Substitutions in an antibody Fv against a Marispirochaeta FeoA-like protein

The target is a ferrous iron transporter FeoA-like domain-containing protein from Marispirochaeta: MESGINHPDHQLISLADVPPGAEVRIRSLRGGRGMRQRLLDLGVVPGEKIRVIRGGRGMPHVLMVKTSKIMLGHGIVRHILVSLSSSEDPPEEQN

The starting Fv is: VH: QVQLQESGPGLVAPSQSLSITCTVSGFSLADHNVNWVRQPPGKGLEWLGMIKKSGSTYYNSALKSRLSISKDNSKSQVFLKMNSLHTDDTARYYCARDVNRIMAYWGQGTTVTVSS VL: DIVLTQSPASLSASVGETVTITCRASGNIDNYLAWYQQKQGKSPQLLVYYARNLADGVPSRFSGSGSGTQYSLKINSLQPDDFGSYYCQHSGSKSWTFGGGTKLEIK

Backbone model:
Amino acid sequence: MESGINHPDHQLISLADVPPGAEVRIRSLRGGRGMRQRLLDLGVVPGEKIRVIRGGRGMPHVLMVKTSKIMLGHGIVRHILVSLSSSEDPPEEQN
Amino acid sequence: QVQLQESGPGLVAPSQSLSITCTVSGFSLADHNVNWVRQPPGKGLEWLGMIKKSGSTYYNSALKSRLSISKDNSKSQVFLKMNSLHTDDTARYYCARDVNRIMAYWGQGTTVTVSS
Amino acid sequence: DIVLTQSPASLSASVGETVTITCRASGNIDNYLAWYQQKQGKSPQLLVYYARNLADGVPSRFSGSGSGTQYSLKINSLQPDDFGSYYCQHSGSKSWTFGGGTKLEIK
């Protein structure tokens, strides 16, 4: 029996397609060197985990990167490729 | 290679309890969530509940009073217990791993028949 | 709790046709909507996640769309291997639910 054929753990998707509340891992930054450097300076680096706080297709995204919130426009966000790493879930709410 | 495998009793009498074990491999229960889903013969899928990597549990509200989900991380096992069985609880029972609320890895399921 | 109303409940179509299955949510689900295919006697298999992202290995003739409370799965150029049951599914923060399913039979 084939296993794993529909397994998004290693699949890359655009950050623009990640709904609010999801935590993802940066895999690739597409674009010119200037944009890539600015993203790296903001902590948007390959291997880094980030959480989408607000966003939607065609809308600006608010991201949690470490302890800081940053806002990126759709034109930038669509060039950020992420994976749905399974290493962590969002912190659970306290009772 | 991520795998999940359910093991259950097969046949159980009404009013008794059901216990199913989901044995996982290729990933750690300390890092991943597991869901339980059932499917009565010829019917649709029904979400039963989940246990998060933290150990927190959430249940289908209609079944919550009869369900208990637990796990043992060191044994790579997740447990489903359902009390006060009815014949309507006859179904194929699945466990599935989720990542960011996505269930991509499913077990093959185990059939449980509730009958006198 | 969110309720998913999936339609149609059953559908017959010929190879080569295009079909659309719909899933309506009782409230906004923020694109936390997945589609599964289930063939007789097998476990469900993920087709689409986050409303429109194809799972790895799923043919591009499948597509998901929608937002808010209205979602659809479209299958272009139906193939014999596509018959079976299809389920939409919402994954909330504390409660998950499936649509009632659509049985797709090939004429």

The site is mostly loop. It takes in the target's N-terminal stretch through Ile13, Asp17 to Pro20 and the short strand after them, and Leu84 with the acidic tail beyond. Numbering is sequential along each chain, rather than by an antibody scheme. Binder residues are labelled heavy or light, and all others belong to the target. Every structure and binding effect here is computed, not measured. Each candidate is built on and compared with the reference, meaning the best design so far.

The first candidate changes heavy tyrosine 105 to arginine and light tyrosine 50 to glutamine. The old rings rest on His7 and on Pro19 and Leu84, respectively. This form is predicted to grip far less tightly, and no reliable complex emerges. Losing aromatic packing may be responsible, though either substitution could be the cause.

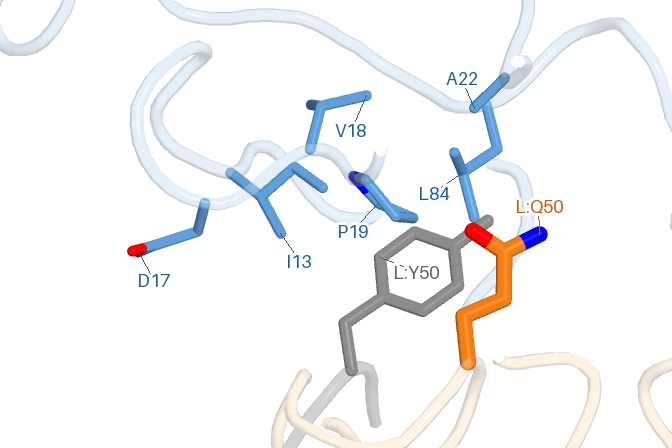
Light tyrosine 50 to glutamine near Pro19 and Leu84, with the old side chain gray, the new one orange and target residues blue. These views use one predicted model apiece and draw its polar contacts as dashes; some don't hold up in repeat predictions, and the text doesn't count them.

Next is light leucine 54 to methionine, where the backbone hydrogen-bonds to Gln11. Predicted engagement intensifies, and this becomes the reference. The backbone bond remains and nothing new is touched, so the contacts don't explain the gain.

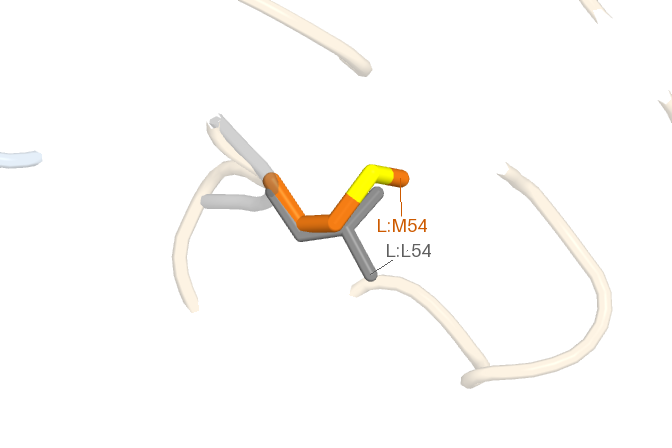
Light leucine 54 to methionine, with no target residue close enough to draw.

Heavy asparagine 100 to phenylalanine comes with light aspartate 56 to threonine. The asparagine hydrogen-bonds to the Glu23 backbone, while the aspartate grazes Ile5 through His7 and Gln11. The pair is expected to weaken binding greatly, leaving no trustworthy placement. Phenylalanine cannot supply that side-chain hydrogen bond, which may be part of the problem.

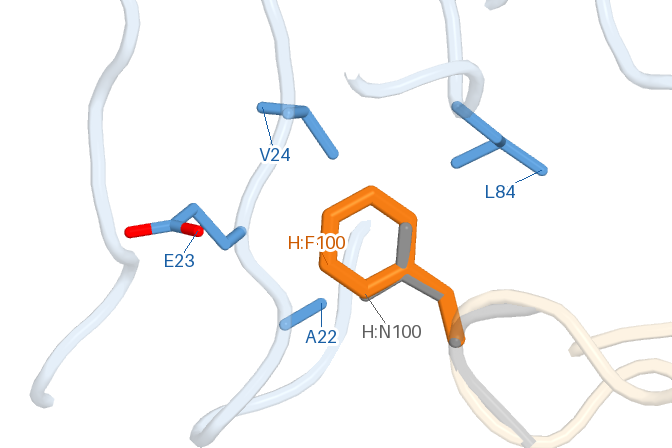
Heavy asparagine 100 to phenylalanine beside Ala22, Glu23 and Leu84.

Another candidate takes light tyrosine 50 to glycine and light alanine 55 to proline. The tyrosine covers Ile13, Pro19 and Leu84, and the alanine touches Asn6. The computed consequence is a large loss, with no dependable complex. Glycine would leave a hydrophobic patch bare, and proline might distort the loop.

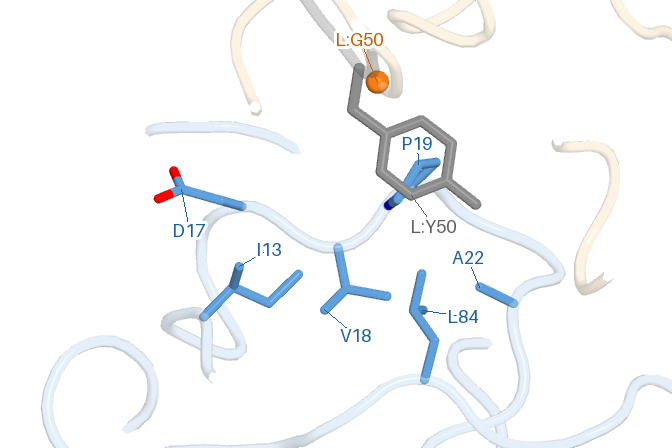
Light tyrosine 50 to glycine near Ile13, Pro19 and Leu84.

Now take heavy alanine 104 to leucine with light tyrosine 32 to phenylalanine. The alanine touches Pro8, and the tyrosine lies on Pro19 and Pro20 while hydrogen-bonding to the backbone of Pro20 and Ala22. This binder is predicted to bind much more weakly. Phenylalanine still packs there but, lacking the hydroxyl, loses both bonds. Leucine contacts His7 and Pro8, and light Leu46 loses its backbone bond to Asn6. Lost polar anchoring and crowding are both plausible causes.

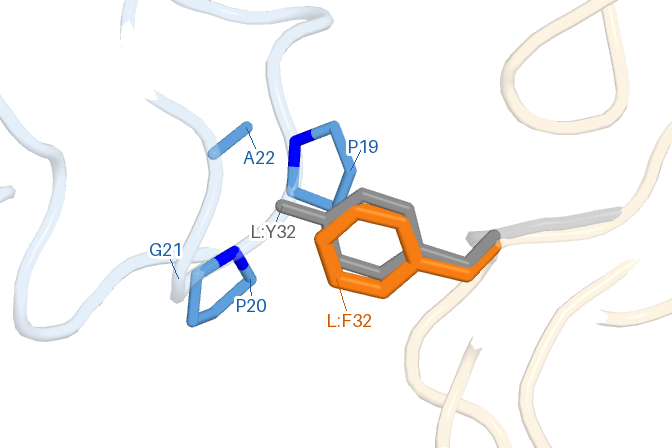
Light tyrosine 32 to phenylalanine against Pro19 through Ala22.

Heavy tyrosine 105 to methionine is paired with light arginine 52 to glutamate. The tyrosine contacts Ile5 and His7, and the arginine forms a salt bridge with Asp17. The modelled outlook is strongly negative, and the binder's position becomes uncertain. Reversing the charge probably turns attraction to Asp17 into repulsion, although losing the ring may also contribute.

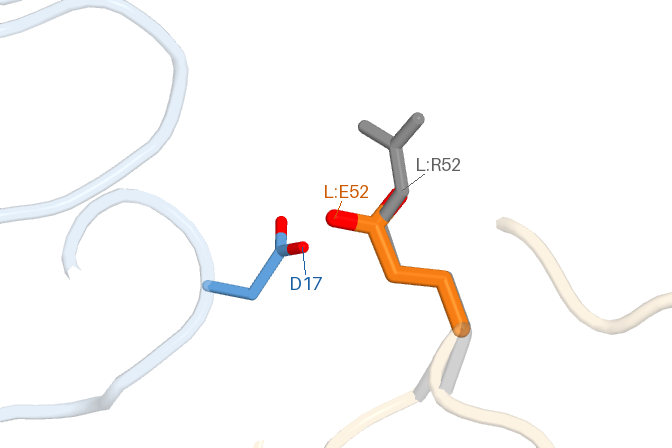
Light arginine 52 to glutamate beside Asp17.

Heavy asparagine 100 to proline alters only the residue that bonds to the Glu23 backbone. This form is expected to grip less tightly. The binder shifts, proline settles against Ser86, and heavy Tyr105 picks up a hydrogen bond to Asp9. Those contacts apparently don't repay the lost bond to the strand.

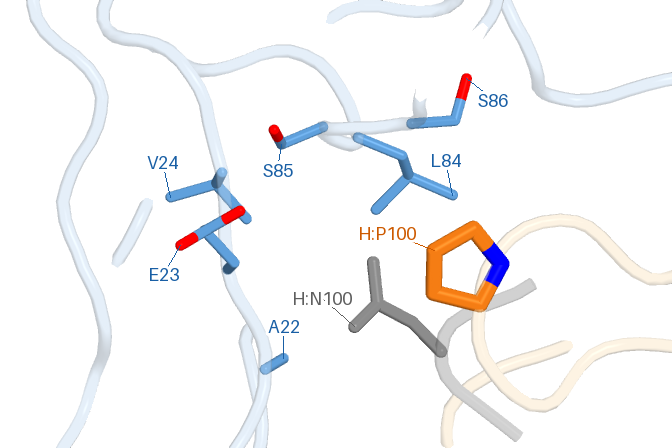
Heavy asparagine 100 to proline near Glu23, Leu84 and Ser86.

Heavy asparagine 100 to valine and heavy alanine 104 to lysine replace the partners of Glu23 and Pro8. Predicted engagement fades. In a shifted complex, valine packs against Ala22 and Leu84 without the hydrogen bond, and lysine only brushes Pro8 and Gln11. Light Tyr49 loses Pro8 and light Leu46 loses its Asn6 bond, hinting that a long side chain at heavy 104 disturbs its neighbours.

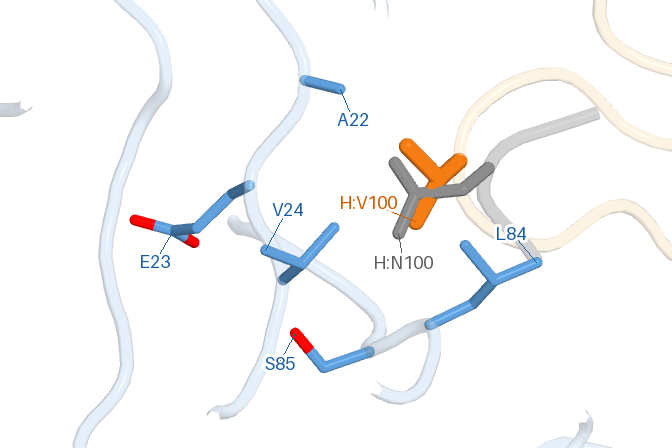
Heavy asparagine 100 to valine near Ala22, Glu23 and Leu84.

Then come heavy alanine 104 to serine and light alanine 55 to valine, at residues touching Pro8 and Asn6. Together they are predicted to strengthen binding, and both enter the reference. Serine keeps Pro8 and bonds to His7 through its backbone, while valine stays on Asn6. The binder shifts, with light Leu46 trading its Asn6 bond for packing on Pro8. These modest enlargements may seat the target's N-terminal loop better, but the credit can't be divided.

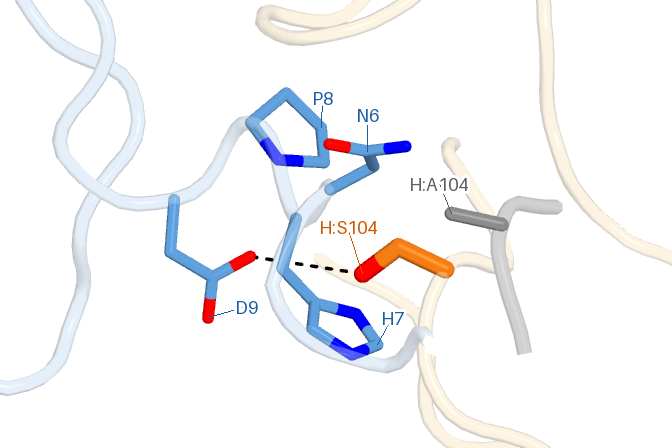
Heavy alanine 104 to serine alongside Asn6 through Asp9.

Heavy histidine 32 to arginine accompanies light aspartate 56 to threonine. The histidine rests on Ser86, and the aspartate contacts Gln11, including through a backbone hydrogen bond. The computed consequence is no real difference, so the reference stays. Arginine skims Ser85 to Ser87, while threonine bonds to both Asn6 and Gln11. Threonine seems tolerable here, which casts more suspicion on the earlier phenylalanine at heavy 100.

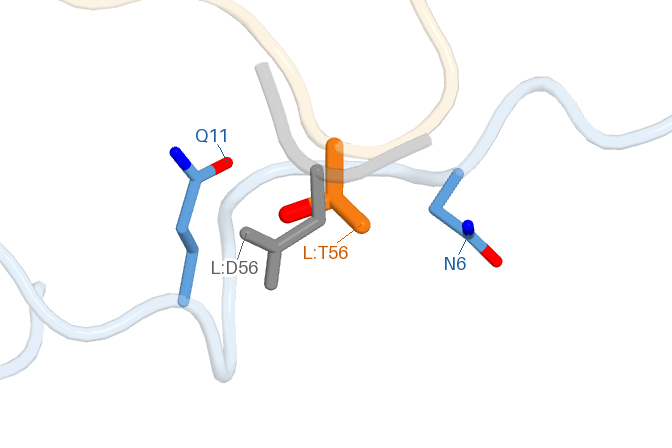
Light aspartate 56 to threonine beside Asn6 and Gln11.

Consider heavy serine 54 to asparagine with heavy tyrosine 105 to phenylalanine. The serine has no lasting target contact, and the tyrosine leans on His7. This binder is predicted to bind about as strongly as the reference, which is kept. Asparagine finds no steady partner and phenylalanine preserves the His7 packing, suggesting that this hydroxyl is dispensable.

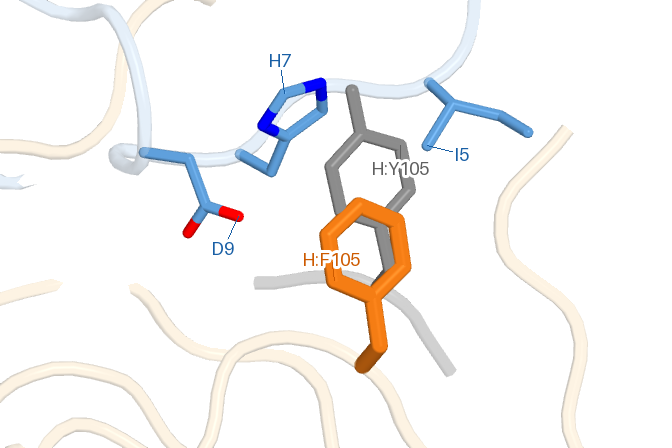
Heavy tyrosine 105 to phenylalanine near Ile5, His7 and Asp9.

Heavy tyrosine 105 to glutamate and light aspartate 56 to glutamate alter the residues on His7 and Gln11. The modelled outlook is negative. Heavy Glu105 packs and hydrogen-bonds with His7, and light Glu56 keeps Gln11 and reaches Asn6, but heavy Ser104 loses its backbone bond to His7. That loss, or extra negative charge near an acidic target, could explain the drop.

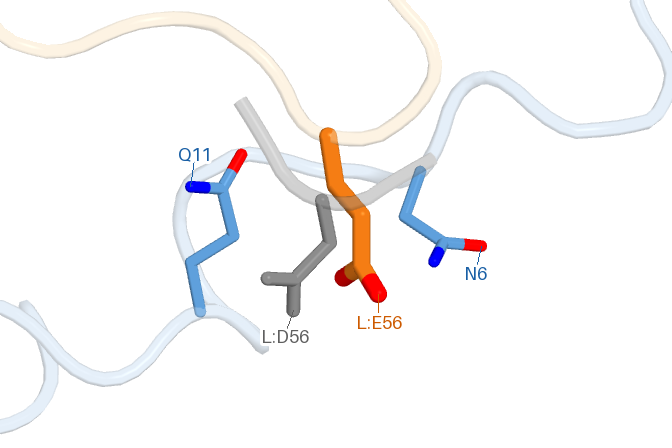
Light aspartate 56 to glutamate beside Asn6 and Gln11.

Light tyrosine 50 to aspartate is a single substitution at the ring covering Ile13, Pro19 and Leu84. This form is expected to grip far less tightly, and no credible complex forms in the model. Here the position is isolated, and a short, charged side chain is probably a poor cover for hydrophobic surface, especially near Asp17.

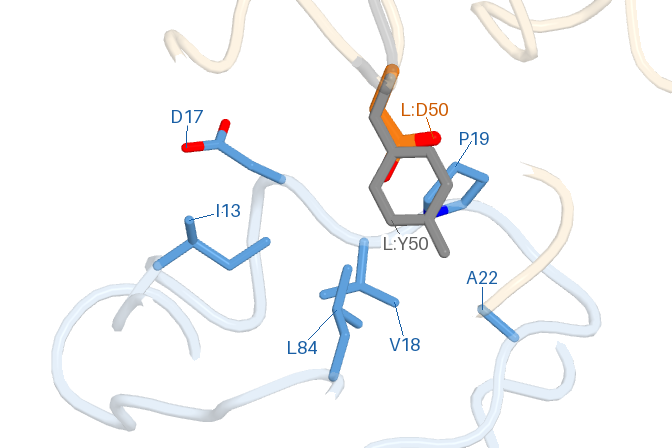
Light tyrosine 50 to aspartate near Ile13, Asp17, Pro19 and Leu84.

Heavy serine 54 to arginine and heavy arginine 101 to glutamine involve two residues without persistent target contacts. Predicted engagement declines. Neither replacement holds on to the target either, so the contacts offer no explanation.

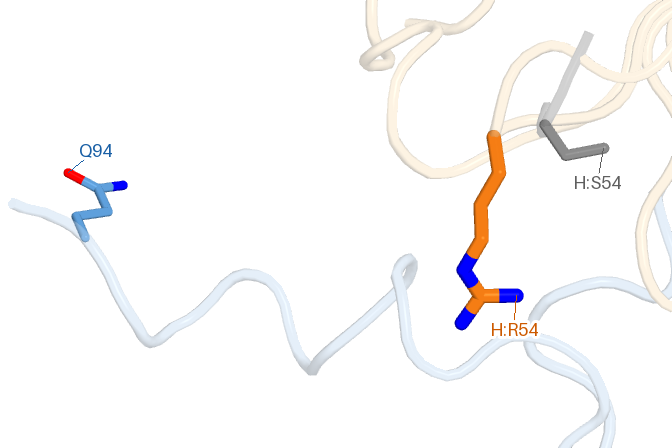
Heavy serine 54 to arginine near Gln94.

Heavy serine 104 to histidine goes with light tyrosine 50 to methionine. The serine engages His7 and Pro8, and the tyrosine spans the Ile13, Pro19 and Leu84 patch. The pair is predicted to weaken binding sharply, with no reliable placement. Histidine may be too bulky, and methionine, though hydrophobic, lacks a ring's broad face.

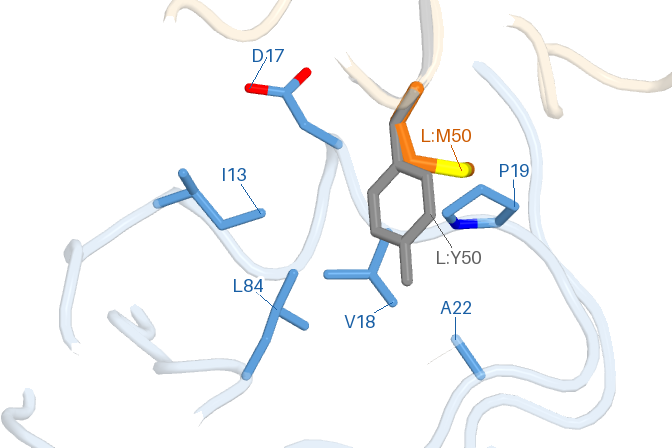
Light tyrosine 50 to methionine near Ile13, Pro19 and Leu84.

Light aspartate 30 to glutamate is combined with light valine 55 to alanine. The aspartate grazes Pro19 and Pro20, and the valine touches Asn6. The computed consequence is a loss. Alanine still contacts Asn6 and light Leu46 regains its bond there, but glutamate sits near the like-charged Glu93. Repulsion, the smaller side chain at light 55, or both may be responsible.

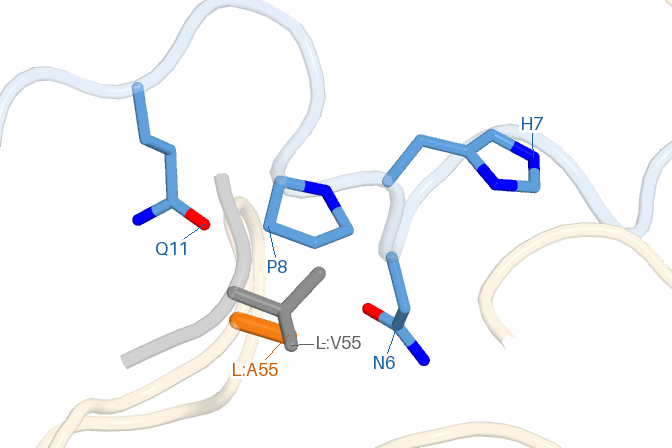
Light valine 55 to alanine near Asn6, Pro8 and Gln11.

Heavy valine 99 to isoleucine and heavy asparagine 100 to lysine change the residues contacting Leu84 and the Glu23 backbone. This binder is predicted to bind more strongly, and it becomes the reference. Isoleucine reaches Asp9 as well as Leu84. Lysine keeps the Glu23 bond, lies along Leu84 and adds a salt bridge to Asp89, while heavy Ser104 gains another bond to His7. Unlike the nonpolar replacements at heavy 100, lysine remains a hydrogen-bond donor, which likely helps, though isoleucine may share the credit.

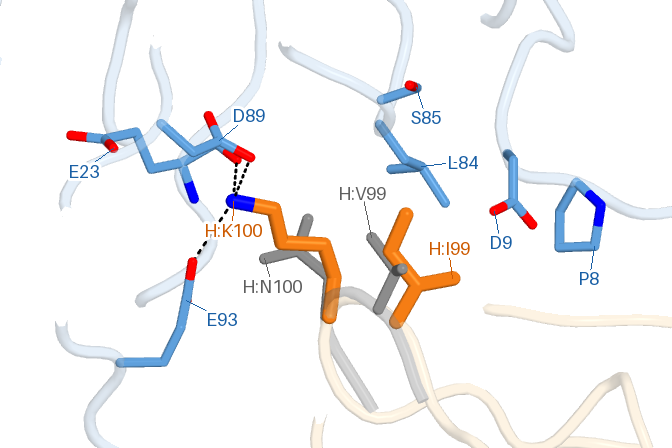
Heavy valine 99 to isoleucine and heavy asparagine 100 to lysine near Asp9, Glu23, Leu84 and Asp89.

That candidate is the best overall, with a confidently modelled interface and far better predicted binding than the start. It carries heavy Ile99, Lys100 and Ser104, and light Met54 and Val55: VH: QVQLQESGPGLVAPSQSLSITCTVSGFSLADHNVNWVRQPPGKGLEWLGMIKKSGSTYYNSALKSRLSISKDNSKSQVFLKMNSLHTDDTARYYCARDIKRIMSYWGQGTTVTVSS VL: DIVLTQSPASLSASVGETVTITCRASGNIDNYLAWYQQKQGKSPQLLVYYARNMVDGVPSRFSGSGSGTQYSLKINSLQPDDFGSYYCQHSGSKSWTFGGGTKLEIK

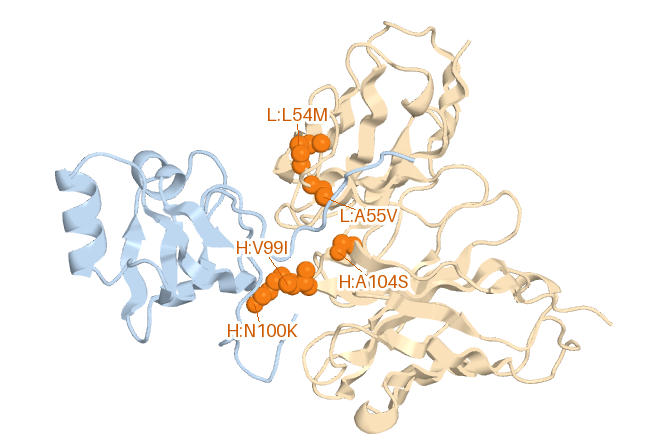
The final complex, with the target pale blue, the binder pale orange and the substituted side chains as orange spheres.

Against this target, the predictions favor tyrosine at light 50 over the patch around Pro19 and Leu84, and tyrosine at light 32, whose hydroxyl can reach the target backbone. Heavy 100 does best with a donor for the Glu23 backbone, particularly lysine, with a hydrophobic neighbour at heavy 99. Positive charges meet the target's acids at heavy Arg97 (Asp9), heavy Lys100 (Asp89) and light Arg52 (Asp17). Along the N-terminal loop, the models prefer a small residue at heavy 104, a ring at heavy 105 and valine at light 55, with light Tyr49 and the light 54 and 56 backbones holding Gln11. Light Met54 is favored for unclear reasons.

The predictions argue against losing the light 50 ring, nonpolar residues at heavy 100, bulk at heavy 104, and acidic side chains near the target's own acids. Much of this evidence comes from paired substitutions, so the firmest warnings are the two tested alone, aspartate at light 50 and proline at heavy 100.